Engineer: The target is a catechol 2,3-dioxygenase-like lactoylglutathione lyase family enzyme.

Target sequence: MADDAPPRMRATSVSIGTPRPRQAAAFYAALLGWRVTADDGPGPGEPPEAGWAQVAPPRGETGLTINLEHERHFVAPVWPARPGEPLASQHLDVQVDGDLDAAVAHALACGARLADPQPQGDVRVMLDPDGHPFCLFV

Starting nanobody, numbered sequentially: QVKLEESGGGLVQAGGSLRLSCAASGSVSSIILMGWFRQAPGKEREFVADIRISNNKQYYADSVKGRFTIYRDNYKNTVYLQMNSLKPEDTAVYYCNAVVLLRSKQYWGQGTQVTVSS

Modelled complex:
Amino acid sequence: MADDAPPRMRATSVSIGTPRPRQAAAFYAALLGWRVTADDGPGPGEPPEAGWAQVAPPRGETGLTINLEHERHFVAPVWPARPGEPLASQHLDVQVDGDLDAAVAHALACGARLADPQPQGDVRVMLDPDGHPFCLFV
Amino acid sequence: QVKLEESGGGLVQAGGSLRLSCAASGSVSSIILMGWFRQAPGKEREFVADIRISNNKQYYADSVKGRFTIYRDNYKNTVYLQMNSLKPEDTAVYYCNAVVLLRSKQYWGQGTQVTVSS
């Protein structure tokens, strides 16, 4: 009998809404040691923040690219979740090889903030410059 | 791709009203925001109002709050801008704008002139 496998598909990117796509892309590029691979400025007559930027792993490495897409009416998510407040329904998990404290120091130097509370010793919940939570973990 | 067609501009006396319409066609299911910007001569294009398609939340520039109302019809592909209590400073070319999901790409109409006389 023929195999009923799903269609061939690949997830290639994750998209993050941001009020400042180019600054957000610069943050993730510095955080991960990745490259900005697309950087569309505003088109003719568009607001200065319009556009998007993309960050990709170094050549030869695997990983989803990150698209930073302008959100005109951005509201920072609230973490931890509170009823009635903007929800962070997705986040990045960033695996750290080795020293988690050094990774936190690096993230802070790039412009992240350490979130409060921190419930686990092997995870650090961080906020990007726009307030999106992400996790560093070992 | 998305195409936007505006209508409803014109000449009106101060204190008057106009209603602008913008009909979207093409890849309309991908639209996440739809609304209006305006540009007066010698000035930069500025945000006026838009509506988020997913939940119908309305957004307004401070300069038009209480005077302008944005809304959609039942087809979800047309937005209207009801402009009341018009002032000479509202004189501008009004551009329909749509933002689509993929890469937040924007589309623009050709613009419709609104002129408010004293």

Analyst: Every structure and outcome here is a computed prediction, and none comes from an experiment.

Engineer: What happens with Asp50→Ser and Arg103→Ile in the nanobody?

Analyst: Computed binding goes down sharply. In CDR2, Asp50 forms a salt bridge with target Arg72 and a hydrogen bond to target His73. In CDR3, Arg103 rests against target Trp52 and makes a backbone hydrogen bond to target Glu69. The mutant cannot be placed reliably, and either change could be responsible.

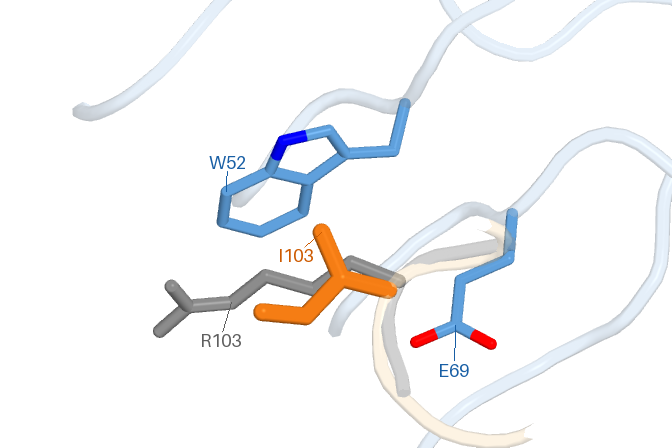
Arg103→Ile on the parent's pose near target Trp52 and Glu69, with the old side chain gray, the new one orange and target residues blue. In every panel, a dashed line is a polar contact in that particular model; a bond that most other predictions lack is treated as absent in the text.

Engineer: And Arg52→Lys with Tyr59→Arg, both in CDR2?

Analyst: That is a much poorer predicted binder, with no dependable pose. The nanobody's Arg52 pairs with target Glu71, and Tyr59 lies against target His73. Lysine keeps the charge but has less reach, while Arg59 may bring unwelcome positive charge near target Arg72.

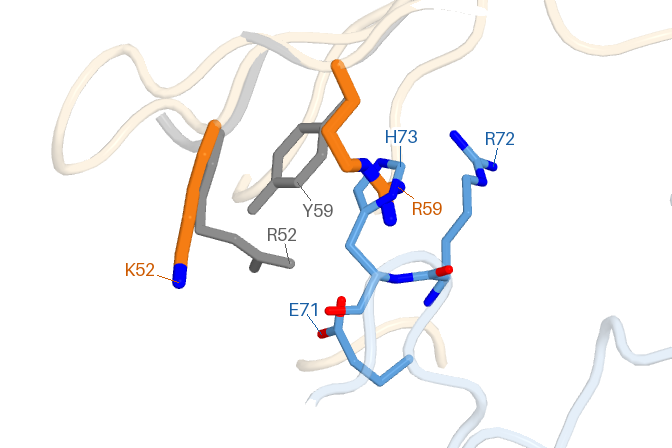
Arg52→Lys and Tyr59→Arg on the parent's pose, with target Glu71, Arg72 and His73.

Engineer: How about Asp50→Tyr with Asn97→His?

Analyst: Predicted affinity falls steeply, and the binding position becomes uncertain. Asp50 and CDR3's Asn97 both make polar contacts with target Arg72. Two rings may crowd that arginine, and its charge partner is gone.

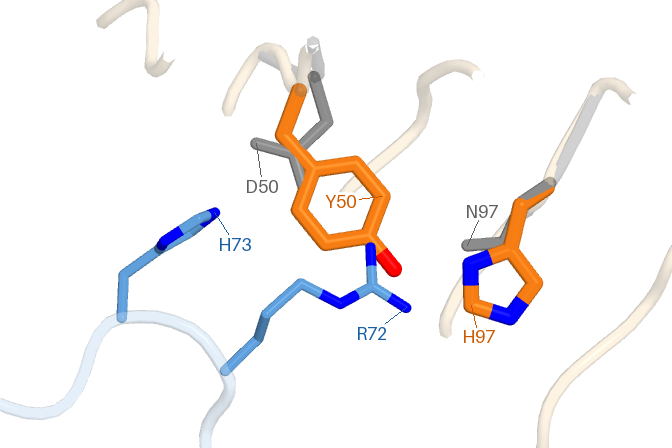
Asp50→Tyr and Asn97→His on the parent's pose, beside target Arg72 and His73.

Engineer: What do Gln58→Ile and Gln106→Asn do?

Analyst: The mutant comes out ahead in the prediction and becomes the parent sequence. In CDR3, Asn106 keeps glutamine's contact with target Glu46 and its hydrogen bond to target Arg72, and the nanobody's Leu33 now touches Arg72 too. The shorter amide may allow a closer fit. Position 58 in CDR2 has no stable target contact either way, but could still contribute.

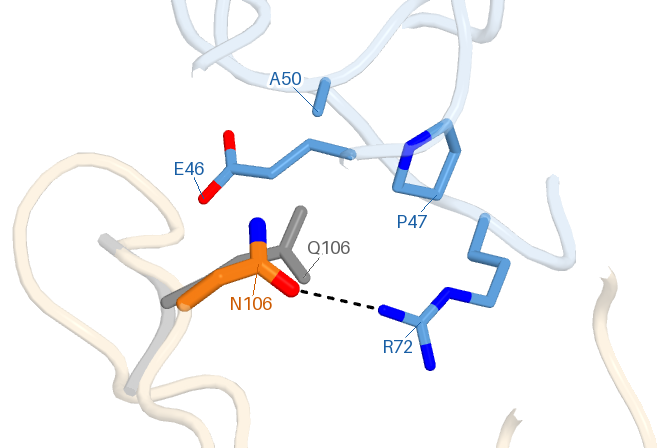
Gln106→Asn among target Glu46, Pro47, Ala50 and Arg72.

Engineer: What about Tyr59→Phe with Asn106→Ser?

Analyst: Computed binding goes down. Phe59 still meets target His73, but Ser106 only grazes target Glu46 and Arg72. Serine is probably too short to replace the amide, though losing the tyrosine hydroxyl may also matter.

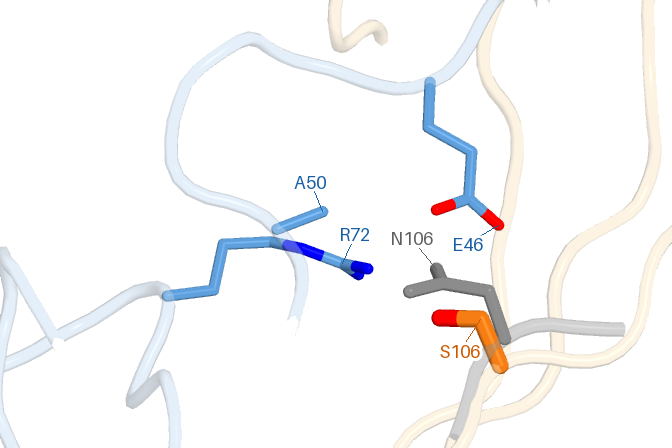
Asn106→Ser with target Glu46, Ala50 and Arg72.

Engineer: Suppose the changes are Asp50→Trp and Arg52→Ser.

Analyst: They are predicted to diminish binding greatly, leaving no trustworthy pose. Neither new residue is charged, so the salt bridges to target Arg72 and Glu71 cannot form, and tryptophan adds considerable bulk.

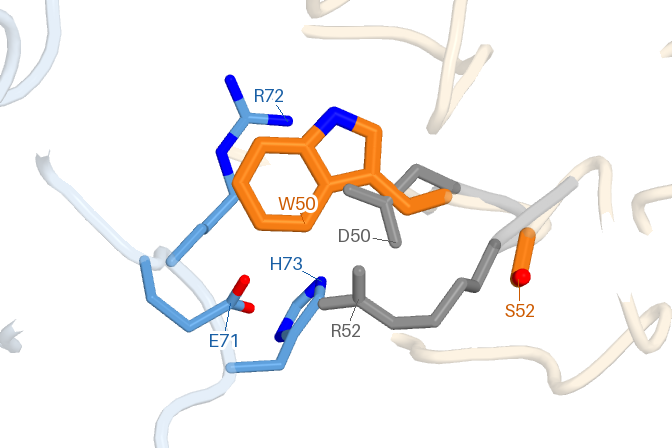
Asp50→Trp and Arg52→Ser on the parent's pose, near target Glu71, Arg72 and His73.

Engineer: And Asp50→Gln with Ser104→Thr?

Analyst: The mutant comes out far behind in the prediction, its placement unresolved. Glutamine can hydrogen-bond but has no charge for target Arg72. In CDR3, Ser104 hydrogen-bonds to the backbone of target His70, and threonine's extra methyl could hinder that approach.

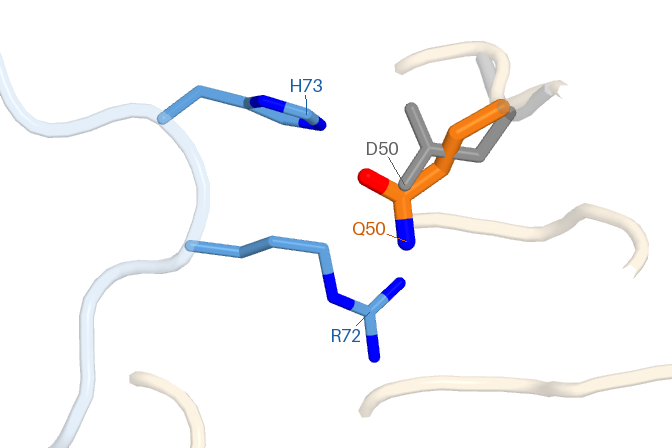
Asp50→Gln on the parent's pose, beside target Arg72 and His73.

Engineer: How do Asp50→Glu and Ser104→Lys fare?

Analyst: Predicted affinity falls a long way, without a reliable pose. Glutamate keeps the charge, but its extra length may misalign it with target Arg72 and His73. Lysine also replaces the small hydroxyl that reaches target His70's backbone, so the cause is ambiguous.

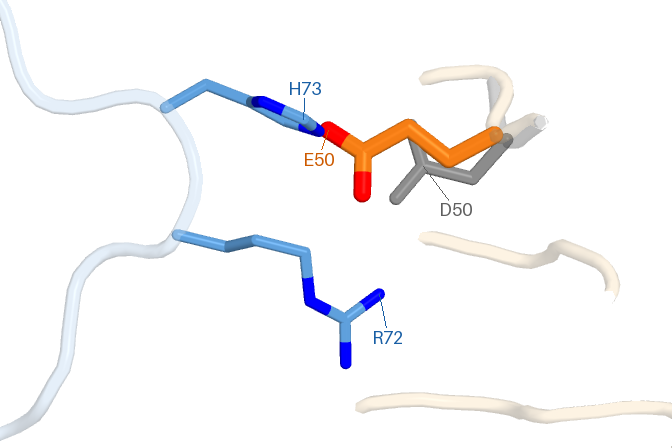
Asp50→Glu on the parent's pose, with target Arg72 and His73.

Engineer: What comes of Met34→Leu and Asn106→His?

Analyst: It is a poorer predicted binder. His106 still touches target Glu46 but loses the hydrogen bond to target Arg72, and the nanobody's Leu33 and Asn97 lose hold of that arginine as well. The ring may disturb how Arg72 sits. Position 34 in CDR1 makes no lasting target contact before or after.

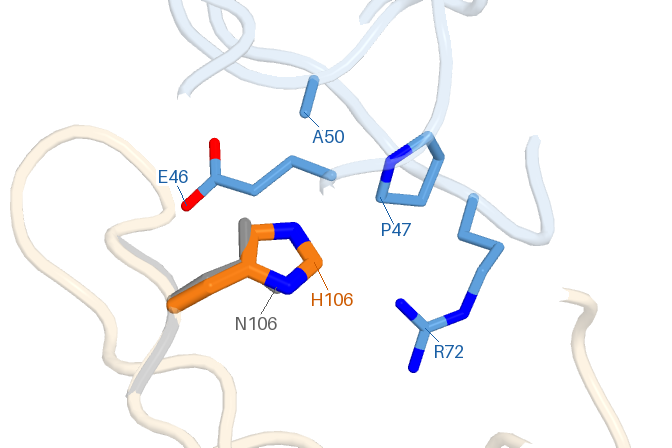
Asn106→His among target Glu46, Pro47, Ala50 and Arg72.

Engineer: And Asp50→Glu together with Arg52→Gln?

Analyst: Computed binding drops heavily, and no convincing complex emerges. Gln52 cannot form a salt bridge with target Glu71. Glu50 appears in both this mutant and the Lys104 one, suggesting that charge alone is insufficient there, though it never appears by itself.

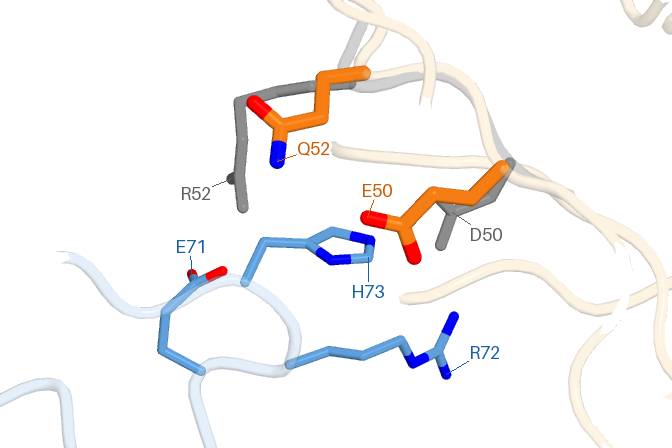
Asp50→Glu and Arg52→Gln on the parent's pose, near target Glu71, Arg72 and His73.

Engineer: What if Arg52→Gln comes with Arg103→Val?

Analyst: That mutant is far behind in the prediction, with a doubtful pose. Both changes remove positive charge near the target's Glu69 and Glu71. Branched valine may also fit against target Trp52 less well than arginine does.

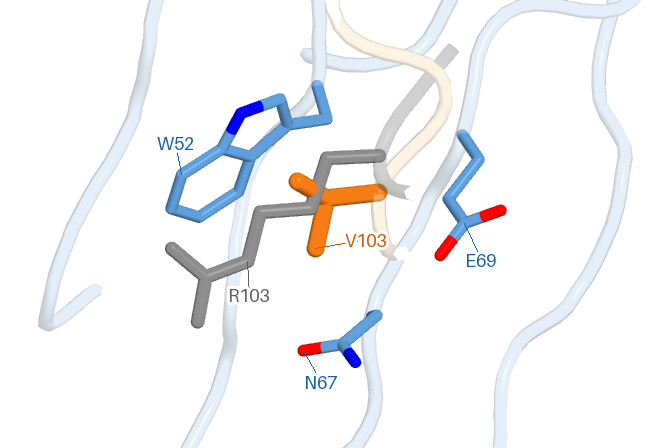
Arg103→Val with target Trp52, Asn67 and Glu69.

Engineer: How about Arg52→Pro and Arg103→Asp?

Analyst: Predicted affinity falls drastically, and the nanobody has no clear placement. Proline gives up the charge pairing with target Glu71 and may distort CDR2, while Asp103 could repel target Glu69.

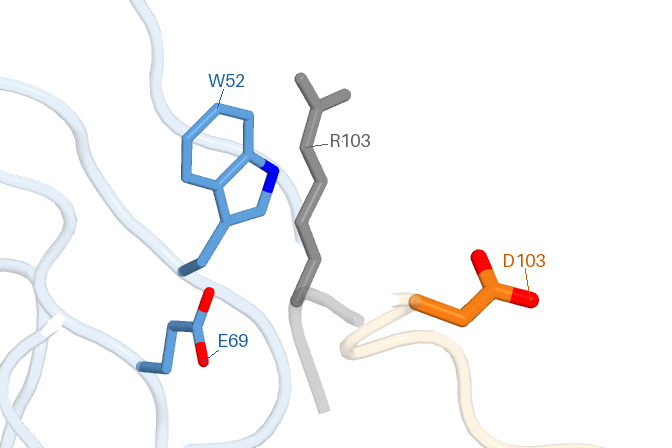
Arg103→Asp on the parent's pose, beside target Trp52 and Glu69.

Engineer: And Tyr59→Thr with Arg103→Asn?

Analyst: The pair is predicted to diminish binding. Thr59 still touches target His73, and Asn103 keeps both the contact with target Trp52 and the backbone bond to target Glu69. The losses lie elsewhere: Leu33 parts from target Arg72 and His73, and Ser104 from target His70. The smaller side chains may support the surrounding fit less well.

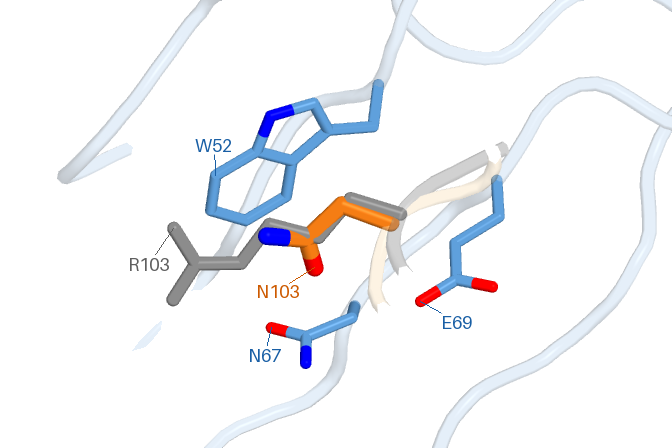
Arg103→Asn with target Trp52, Asn67 and Glu69.

Engineer: What do Leu33→Tyr and Ser104→Asn give?

Analyst: Computed binding is about level, so the parent sequence stays. In CDR1, Tyr33 keeps target His73 but trades contact with target Arg72 for packing and a hydrogen bond with Glu71. Asn104 retains the bond to target His70's backbone and also touches target Glu69, while Arg103 swaps its backbone bond to Glu69 for a salt bridge. These exchanges apparently balance out.

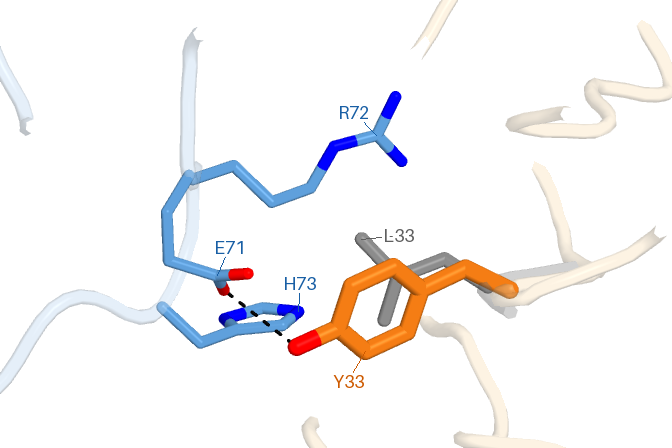
Leu33→Tyr beside target Glu71, Arg72 and His73.

Engineer: What about Ser29→Phe and Leu102→Arg?

Analyst: Predicted affinity rises, and both changes enter the parent sequence. Neither position 29 in CDR1 nor 102 in CDR3 touches the target consistently, before or after, so contacts do not explain the gain. Loop shape or longer-range attraction to the target's glutamates might contribute.

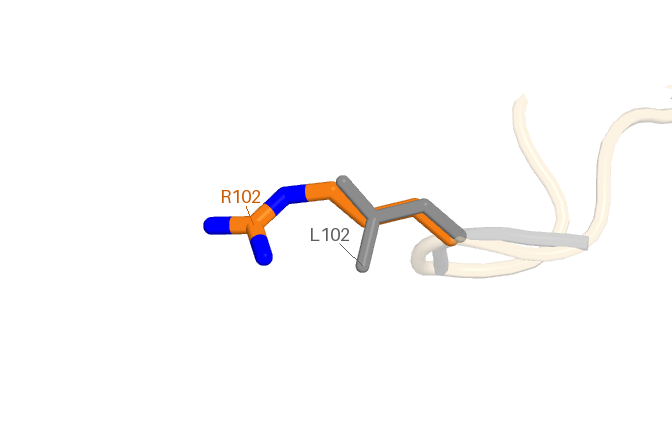
Leu102→Arg, with no target residue near enough to be drawn.

Engineer: And Leu33→Phe with Arg52→Phe?

Analyst: This is a far poorer predicted binder. Neither phenylalanine keeps a stable target contact, so Leu33's packing against target Arg72 and His73 disappears along with Arg52's salt bridge to target Glu71. Ring size alone is an unlikely explanation at 33, since the Tyr33 mutant holds level.

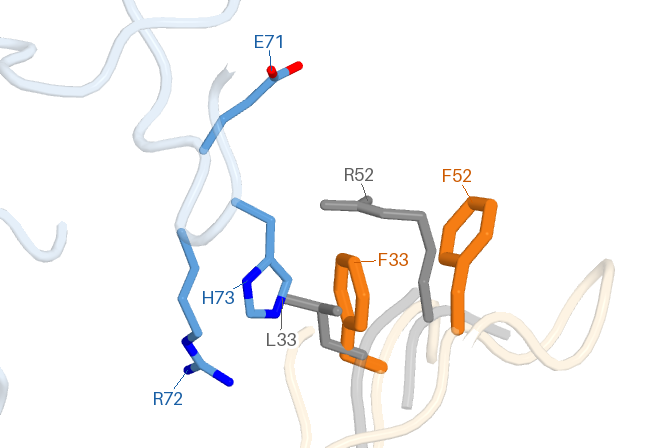
Leu33→Phe and Arg52→Phe near target Glu71, Arg72 and His73.

Engineer: What happens with Ile32→Lys and Asn55→Asp?

Analyst: They are predicted to boost binding, and both are kept. In CDR1, Ile32 has no regular target contact, whereas Lys32 forms a salt bridge with target Glu71, and Arg52 gives up its own. Lysine may be the better-placed partner, although an indirect effect of Asp55 in CDR2, which makes no persistent target contact, remains possible.

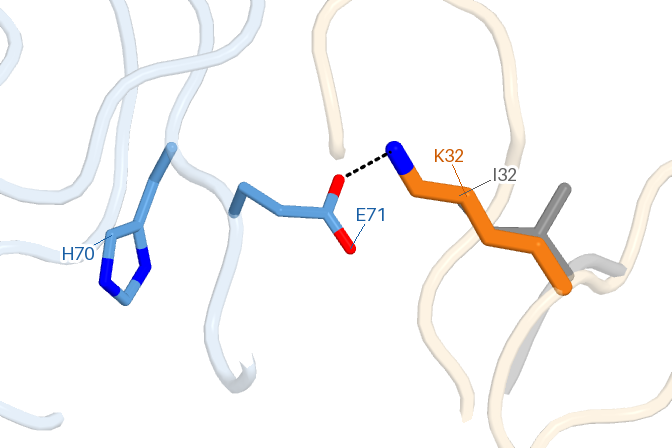
Ile32→Lys beside target His70 and Glu71.

Engineer: Which design is best overall?

Analyst: That last mutant, which carries Ser29→Phe, Ile32→Lys, Asn55→Asp, Gln58→Ile, Leu102→Arg and Gln106→Asn. It is a far better predicted binder than the start, and its interface is modelled with confidence.

Final sequence: QVKLEESGGGLVQAGGSLRLSCAASGSVFSIKLMGWFRQAPGKEREFVADIRISDNKIYYADSVKGRFTIYRDNYKNTVYLQMNSLKPEDTAVYYCNAVVLRRSKNYWGQGTQVTVSS

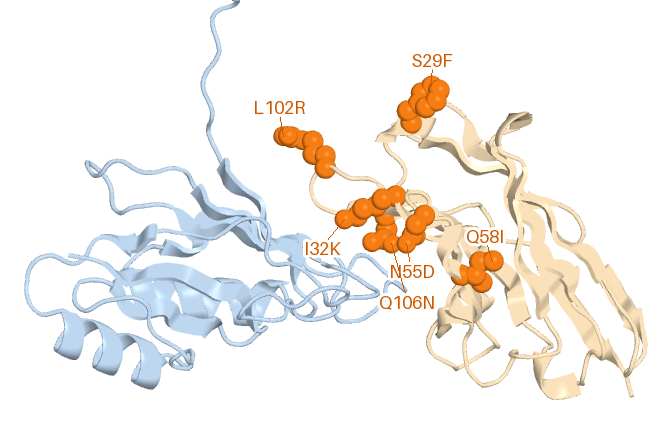
The final complex, with the target pale blue, the nanobody pale orange and side chains that differ from the start as orange spheres.

Engineer: So what does this target want from a binder?

Analyst: The predictions favor a close fit around the target's Arg72 and His73. On the nanobody, that means a short acid at 50, small amides at 97 and 106 to hydrogen-bond with Arg72, and packing from Leu33, Tyr59 and the framework's Phe37 and Phe47.

They also favor a positive partner for target Glu71, here Lys32. Arg103 covers target Trp52, and a small polar residue at 104 bonds to target His70's backbone. The framework's Arg45 and Trp108 meet the target's Gly45 and Glu46, respectively.

The changes to avoid are replacing Asp50, Arg52 or Arg103, and putting serine or histidine at 106. Arg52 seems worth keeping even without its salt bridge, since every mutant lacking it falls far behind in the prediction. All these changes come in pairs, so each preference for a single position remains an inference.